Changing a nanobody against a DUF3343 domain-containing protein

The surface this nanobody covered was a helix, the loop after it and an adjoining strand on a DUF3343 domain-containing protein from Oscillospiraceae. It offered a cluster of glutamates, a hydrophobic patch and an exposed strand edge. All structures and effects on binding described here were predicted by computer, not measured.

Target sequence: MWKRTEKCVVAFSTTFAAMAMEAACRAAGLPGRIIPLPRSISAGCGLCWAGPAESREAIEELVIKKHLDVDGIYAMIL

Starting nanobody: QVQLQESGGGSVQAGGSLTLSCAASGYTRGIVLTGWFRQAPGKENEGVAAIYIKTGRTTYADSVKGRFTISRDNAKDTVYLRMNSLKPEDTAIYYCASLVLNRARNVLRVYWGQGTQVTVSS

This is the structural model for those sequences.
Amino acid sequence: MWKRTEKCVVAFSTTFAAMAMEAACRAAGLPGRIIPLPRSISAGCGLCWAGPAESREAIEELVIKKHLDVDGIYAMIL
Amino acid sequence: QVQLQESGGGSVQAGGSLTLSCAASGYTRGIVLTGWFRQAPGKENEGVAAIYIKTGRTTYADSVKGRFTISRDNAKDTVYLRMNSLKPEDTAIYYCASLVLNRARNVLRVYWGQGTQVTVSS
């Protein structure tokens, strides 16, 4: 169940990048899910990964480790 | 708005050493995290090491622990990867990458280097 708290939100350039993030996160056991792009974010893909704020550093490292084609990493209340 | 240039790659014999450099230019005071990943032919990308610029906290892949050391020189905006006890399986193109905070937009953006080849012969 999602509560309105600070989240780590990753926006992507393409749908393929969003699916790659989801696969990488699930393989690493990181919590979160794909959601529609929030209206406050402009990106090339209409999907985002949203996970707990506590996962921020793990997400940052995963982006580099897996060469993920992200458009940006945000902190926002969802 | 950040450019990254790798250097220091080359060919060495197994057991040898190399030091890679990742020199950053542009809006370097926004850099949060710099790391290395590598790509060997026919293999998926493998993260190697990363360092948080402000704190110096480091992480390493298990395959390189004890052999590789990541470090920073913040005065030069440069991150180094010292690679010791090199093995043929370390052969790859090594890329650096940085996450950079854009405070005005409250977003981290990723910037990639162009890669430098490391070849380790037996």

Numbering runs sequentially along each chain, not by an antibody scheme. At the start, the binder's CDR2 faced target Glu57, Glu60 and Glu61, CDR1 lay against the helix, CDR3 reached from target Ile64 to the strand, and framework residues met target His67. Each trial changed the best design so far, the incumbent, and was compared with it. Changed residues are always the binder's.

Trial 1 combined Leu33→His in CDR1 with Arg105→Met in CDR3. The variant's predicted engagement with the target faded sharply. Leu33 had rested against target Glu60, Glu61 and Ile64, while Arg105 only grazed target Tyr74. The variant could not be placed reliably on the target. A polar ring may have been a poor substitute for leucine beside Ile64, but the two changes were not separated.

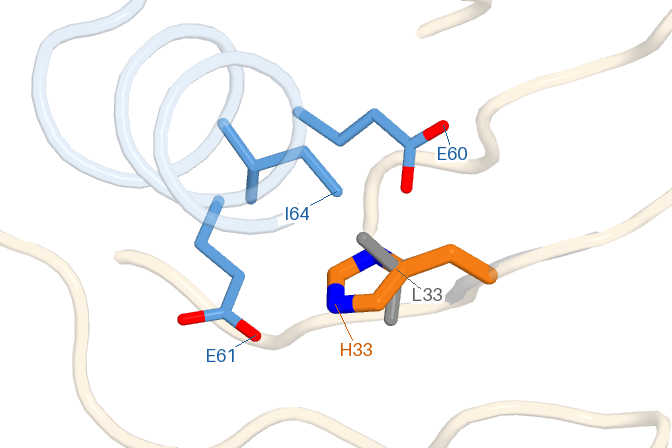
Leu33→His overlaid on the earlier pose near target Glu60, Glu61 and Ile64, with the old side chain gray, the new one orange and target residues blue. Each close-up shows one of several predicted models, with close polar atoms joined by dashes; the text counts only contacts that most of the models share.

Trial 2 introduced Leu101→Trp and Leu108→Ala into CDR3, and predicted affinity was badly compromised. Leu101 had made no lasting contact. Leu108 had packed against target Arg56, Glu60 and Ile73, with a backbone hydrogen bond to Ile73. No dependable pose emerged. Alanine would remove most of that packing, though the bulky tryptophan could also have disturbed the loop.

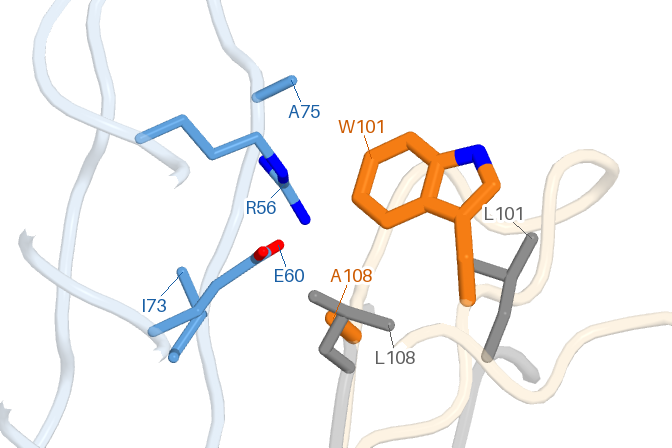
Leu108→Ala and Leu101→Trp with target Arg56, Glu60, Ile73 and Ala75.

The takeaway for trial 3, Tyr52→Phe in CDR2, was that modelled binding deteriorated severely. Tyr52 had lain against target Glu57 and hydrogen bonded to Glu60 and Glu61, and the variant found no convincing pose. Phenylalanine keeps the ring and loses only the hydroxyl, which suggests that these carboxylates needed a hydrogen bond donor.

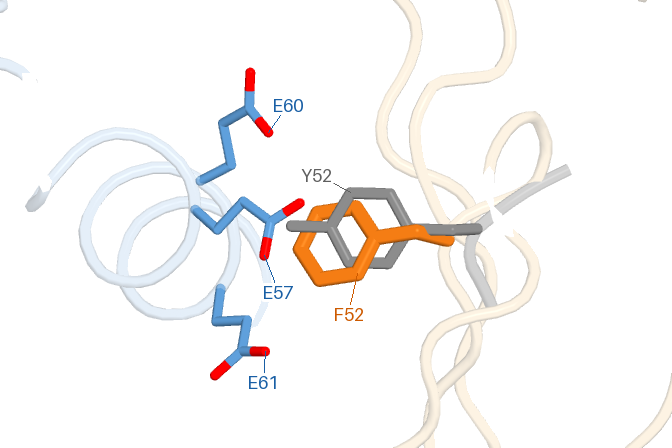
Tyr52→Phe beside target Glu57, Glu60 and Glu61.

In trial 4, Arg105→Glu in CDR3, predicted engagement intensified. Both the old and new side chains merely brushed target Tyr74, so the contacts did not explain the gain. The charge reversal may have acted through the loop's conformation or longer-range electrostatics. This variant became the incumbent.

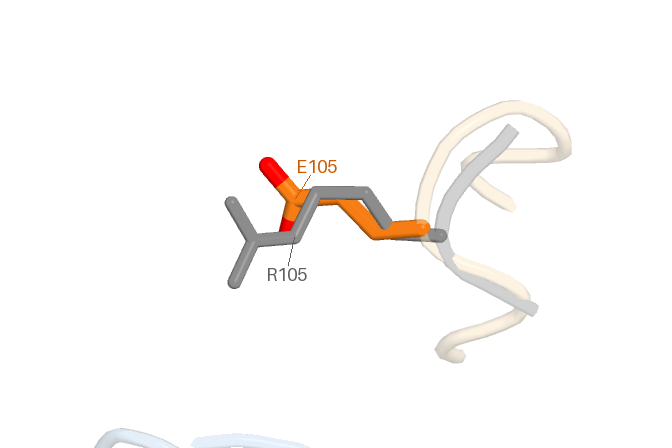
Arg105→Glu, with no target residue near enough to be drawn.

Trial 5 put Val107→Asn and Leu108→Pro into CDR3, giving a much weaker predicted affinity. Val107 had covered target Gly72 and Tyr74, and Leu108 had packed against Glu60 and Ile73 while pairing with the Ile73 backbone. The variant's placement was unreliable. Proline has no amide hydrogen and fits strand pairing poorly, and asparagine puts a polar group on a hydrophobic contact, so either could have been responsible.

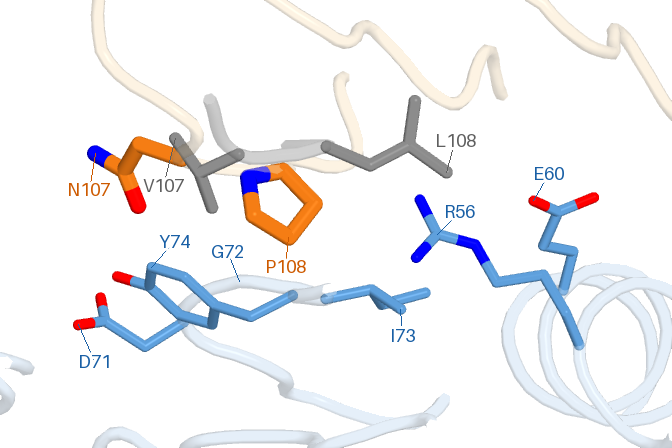
Leu108→Pro and Val107→Asn overlaid on the earlier pose, with target Arg56, Glu60 and Asp71 through Tyr74.

For trial 6, Tyr52→His in CDR2 with Asn106→Gln in CDR3, computed binding fell steeply. Tyr52 had been packing against target Glu57 and hydrogen bonding to Glu60, whereas Asn106 only skimmed target Tyr74 and Ala75. There was no trustworthy pose to inspect. Histidine can donate a hydrogen bond but may have been too short here, although the glutamine could have contributed too.

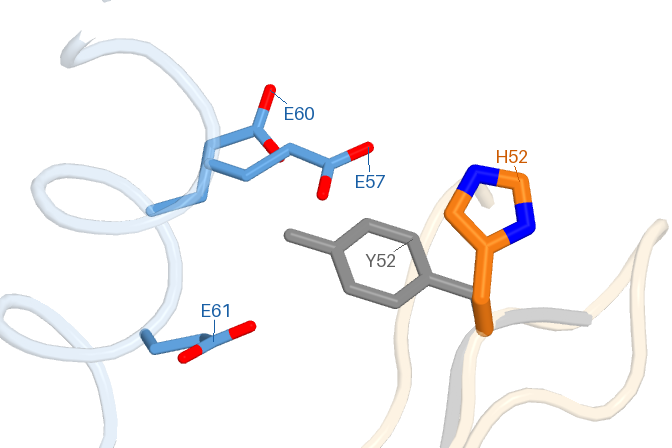
Tyr52→His overlaid on the earlier pose beside target Glu57, Glu60 and Glu61.

With Leu99→Glu in CDR3, the trial 7 variant's expected engagement dropped heavily. Leu99 had sat against target Glu60 and Ile64, and the variant did not settle into a credible complex. The likely problem was a negative charge placed beside another carboxylate and against a hydrophobic side chain.

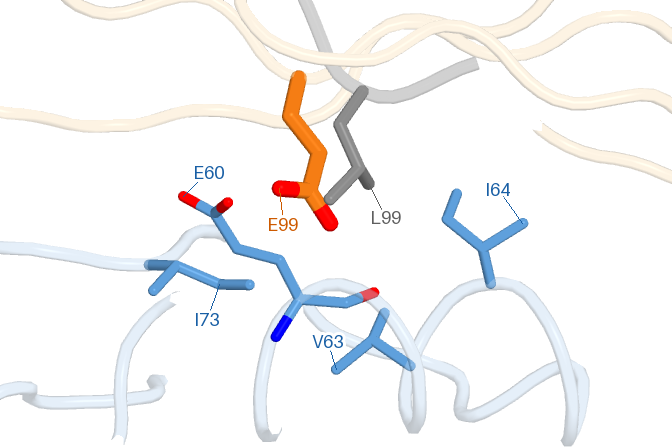
Leu99→Glu among target Glu60, Val63, Ile64 and Ile73.

Trial 8 introduced Arg57→Leu into CDR2, and predicted affinity was greatly reduced. The binder's Arg57 had formed salt bridges with the target's Glu57 and Glu61. No reliable pose remained with leucine, which can supply neither charge nor side-chain hydrogen bonds. That pointed to the charge pairing as an important part of the interface.

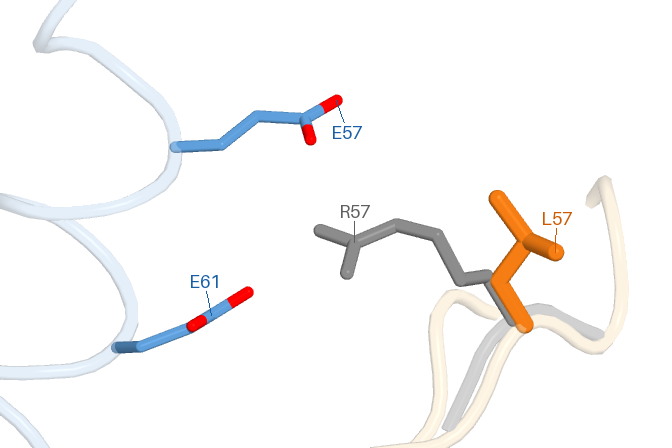
Arg57→Leu overlaid on the earlier pose near target Glu57 and Glu61.

The result of trial 9, Tyr52→Arg in CDR2 with Val110→Pro in CDR3, was that predicted binding improved. Arg52 kept the tyrosine's packing against target Glu57, added a hydrogen bond to its backbone and formed salt bridges with Glu60 and Glu61, where tyrosine had hydrogen bonded to Glu60. Pro110 kept valine's contact with target Val70 but gave up Val63, which the binder's Trp112 picked up. A long, positive donor plausibly suited the acidic cluster, but this trial could not divide the credit. Both changes went into the new incumbent.

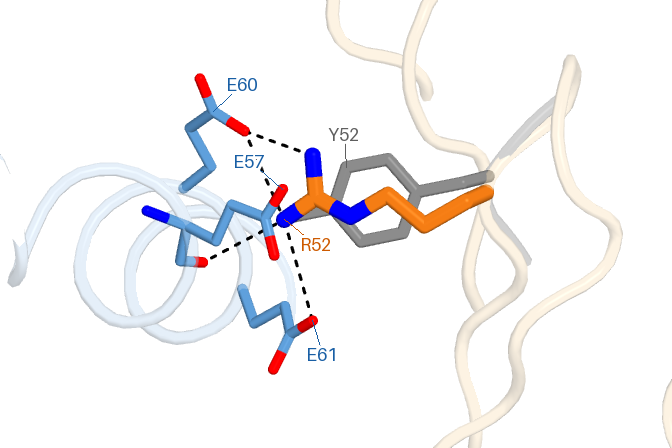
Tyr52→Arg with target Glu57, Glu60 and Glu61.

In trial 10, Arg52→Asn, modelled engagement faded markedly. Arginine's salt bridges to target Glu60 and Glu61 and its hold on Glu57 disappeared, and asparagine made no persistent contact in their place. Being a donor was apparently not enough when the side chain was short and neutral.

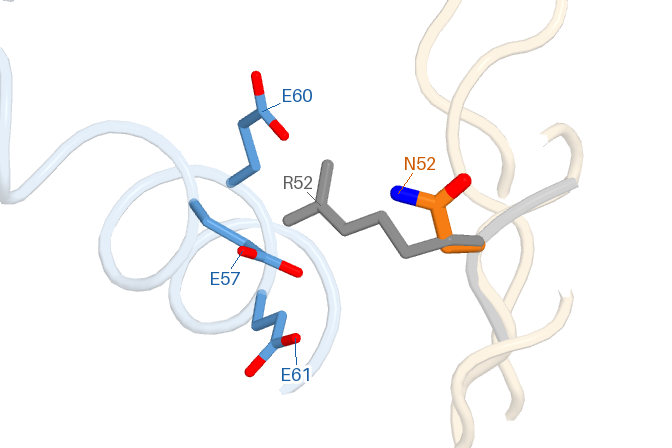
Arg52→Asn facing target Glu57, Glu60 and Glu61.

Trial 11 brought in Gly35→Leu in CDR1 and Arg57→Gln in CDR2, leaving predicted affinity far lower. Gly35 had hardly reached target Ile64, while Leu35 packed against both Glu61 and Ile64. Gln57 lost the salt bridge to target Glu57 and only grazed it. Elsewhere, binder Leu99 gained target Ile73, and binder Trp112 gained a hydrogen bond to the Ile64 backbone but lost Val63. Binder Phe37 left target His67, and binder Gly47 lost its backbone bond to target Lys65. The lost charge, a shift forced by the leucine, or both may have outweighed the new contacts.

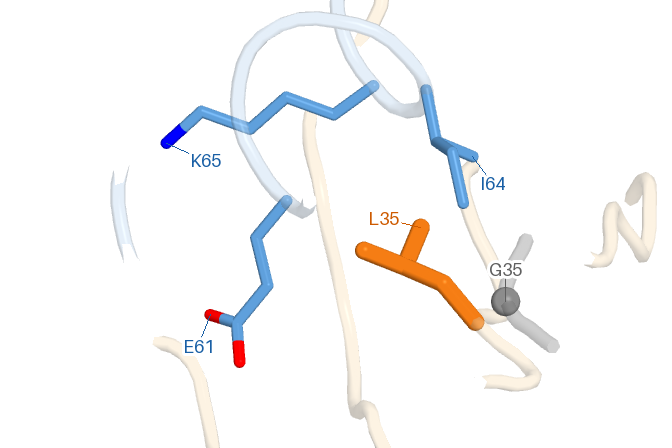
Gly35→Leu near target Glu61, Ile64 and Lys65.

The takeaway for trial 12, Arg52→Lys, was that computed binding deteriorated, though less than with asparagine. Lysine kept the packing against target Glu57 and the salt bridge to Glu60, but lost the bridge to Glu61 and the bond to the Glu57 backbone. Length and charge seemed to do part of the job, with arginine's broad guanidinium group reaching more partners at once.

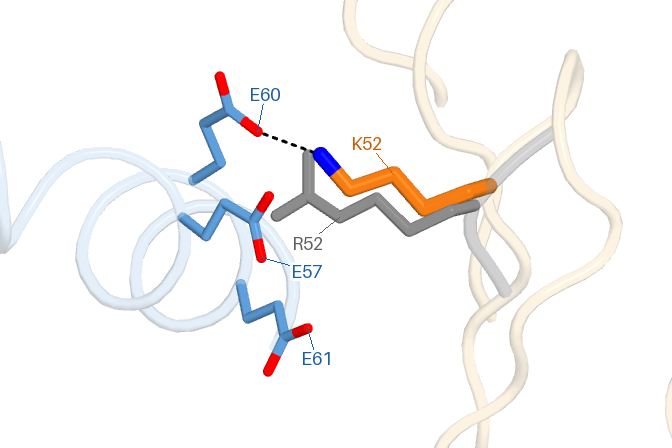
Arg52→Lys beside target Glu57, Glu60 and Glu61.

With Thr59→Asn in CDR2, the trial 13 variant's predicted engagement remained about steady. Threonine had scarcely touched target Glu61, whereas asparagine hydrogen bonded to Glu61 and Lys65. Such bonds can yield little when they only replace bonds to water, which may have been the case here. The incumbent stayed.

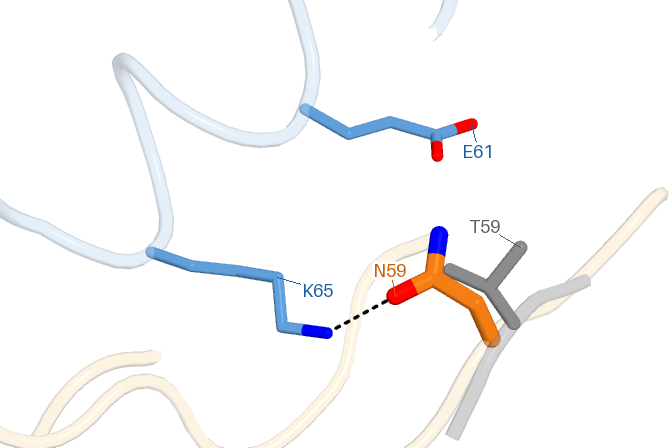
Thr59→Asn with target Glu61 and Lys65.

Trial 14 introduced Gly35→Leu in CDR1 with Leu108→Val in CDR3, and expected affinity was severely compromised. Leu35 again packed against target Glu61 and Ile64, but binder Leu33 lost its contacts with Glu60, Glu61 and Ile64. Val108 kept the backbone bond to target Ile73 without leucine's packing against Glu60 and Ile73. New framework contacts did not compensate: binder Phe37 met target Ile64, Glu44 formed a salt bridge with target Lys66, and Asn45 bonded to the backbone of target Lys65. Crowding at 35 and too little reach at 108 were both plausible causes.

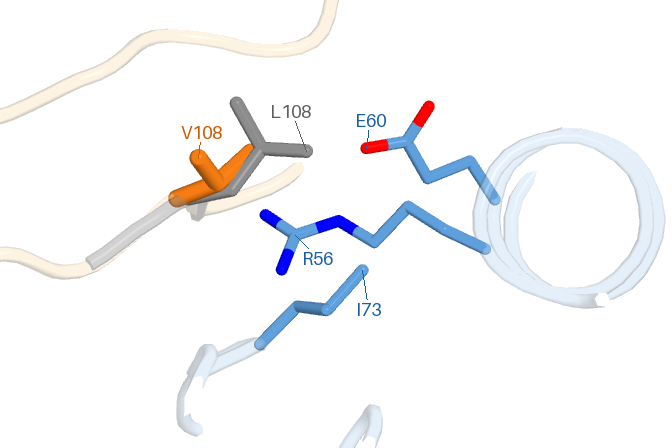
Leu108→Val near target Arg56, Glu60 and Ile73.

For trial 15, Thr34→Ser in CDR1 with Val107→Ile in CDR3, predicted binding held roughly steady. Serine, like threonine, only brushed target Ile64, and isoleucine covered target Gly72 and Tyr74 as valine had. These conservative swaps apparently preserved what mattered, and neither was carried forward.

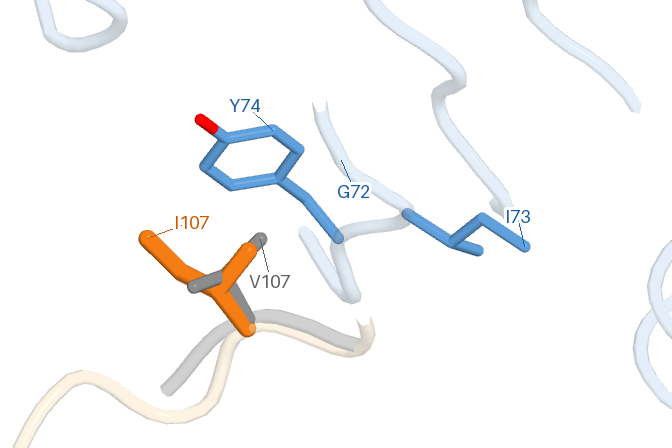
Val107→Ile against target Gly72, Ile73 and Tyr74.

In trial 16, Thr34→Tyr in CDR1 with Ala97→Leu in CDR3, modelled engagement weakened greatly. Tyr34 lost threonine's glancing contact with target Ile64, while Leu97 packed against Ile64 as alanine had. Binder Asn45 gained packing against target His67, but binder Leu33 came away from target Glu60 and Glu61, and binder Trp112 from target Val63. Added bulk at one or both positions probably displaced neighbors that already fitted.

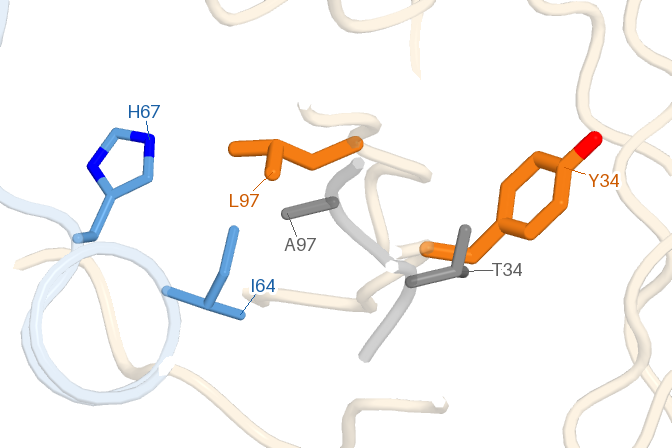
Ala97→Leu and Thr34→Tyr with target Ile64 and His67.

The best design overall was the one from trial 9, carrying Tyr52→Arg, Arg105→Glu and Val110→Pro. It was predicted to bind far better than the start, with a confidently modelled interface.

Final nanobody: QVQLQESGGGSVQAGGSLTLSCAASGYTRGIVLTGWFRQAPGKENEGVAAIRIKTGRTTYADSVKGRFTISRDNAKDTVYLRMNSLKPEDTAIYYCASLVLNRAENVLRPYWGQGTQVTVSS

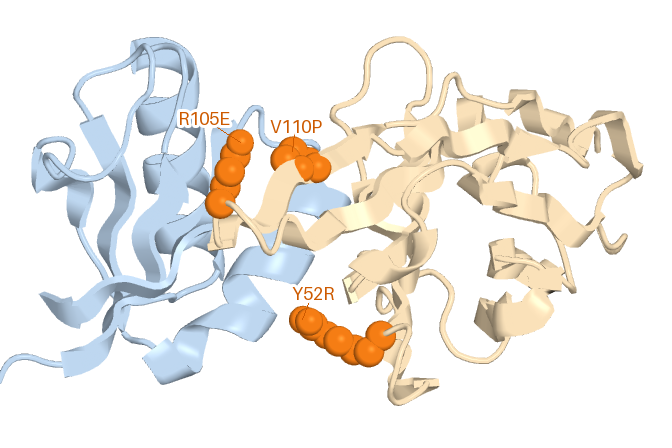
The final complex, with the target pale blue, the binder pale orange and side chains that differ from the start as orange spheres.

Against target Glu57, Glu60 and Glu61, the predictions favored long, positive hydrogen bond donors: arginine at binder position 57, and at 52 arginine over lysine and well over asparagine. Around target Ile64 they favored the existing hydrophobic fit of binder Leu33, Ala97, Leu99 and Trp112, with Phe37 and Asn45 meeting target His67. Along the strand, the favored designs had valine or isoleucine at 107, Leu108 providing both packing and backbone pairing with target Ile73, and Arg109 bonding to the backbone of target Asp71. Glu105 was preferred to arginine for reasons the contacts left open, and Pro110 was tested only alongside Arg52.

The predictions argued against putting an acid at binder position 99 or leaving 52 and 57 without donors that reach the glutamates. More tentatively, since these changes came in pairs, they disfavored shortening Leu108 or replacing it with proline, putting polar side chains at 33 or 107, and adding bulk at 34, 35 or 97.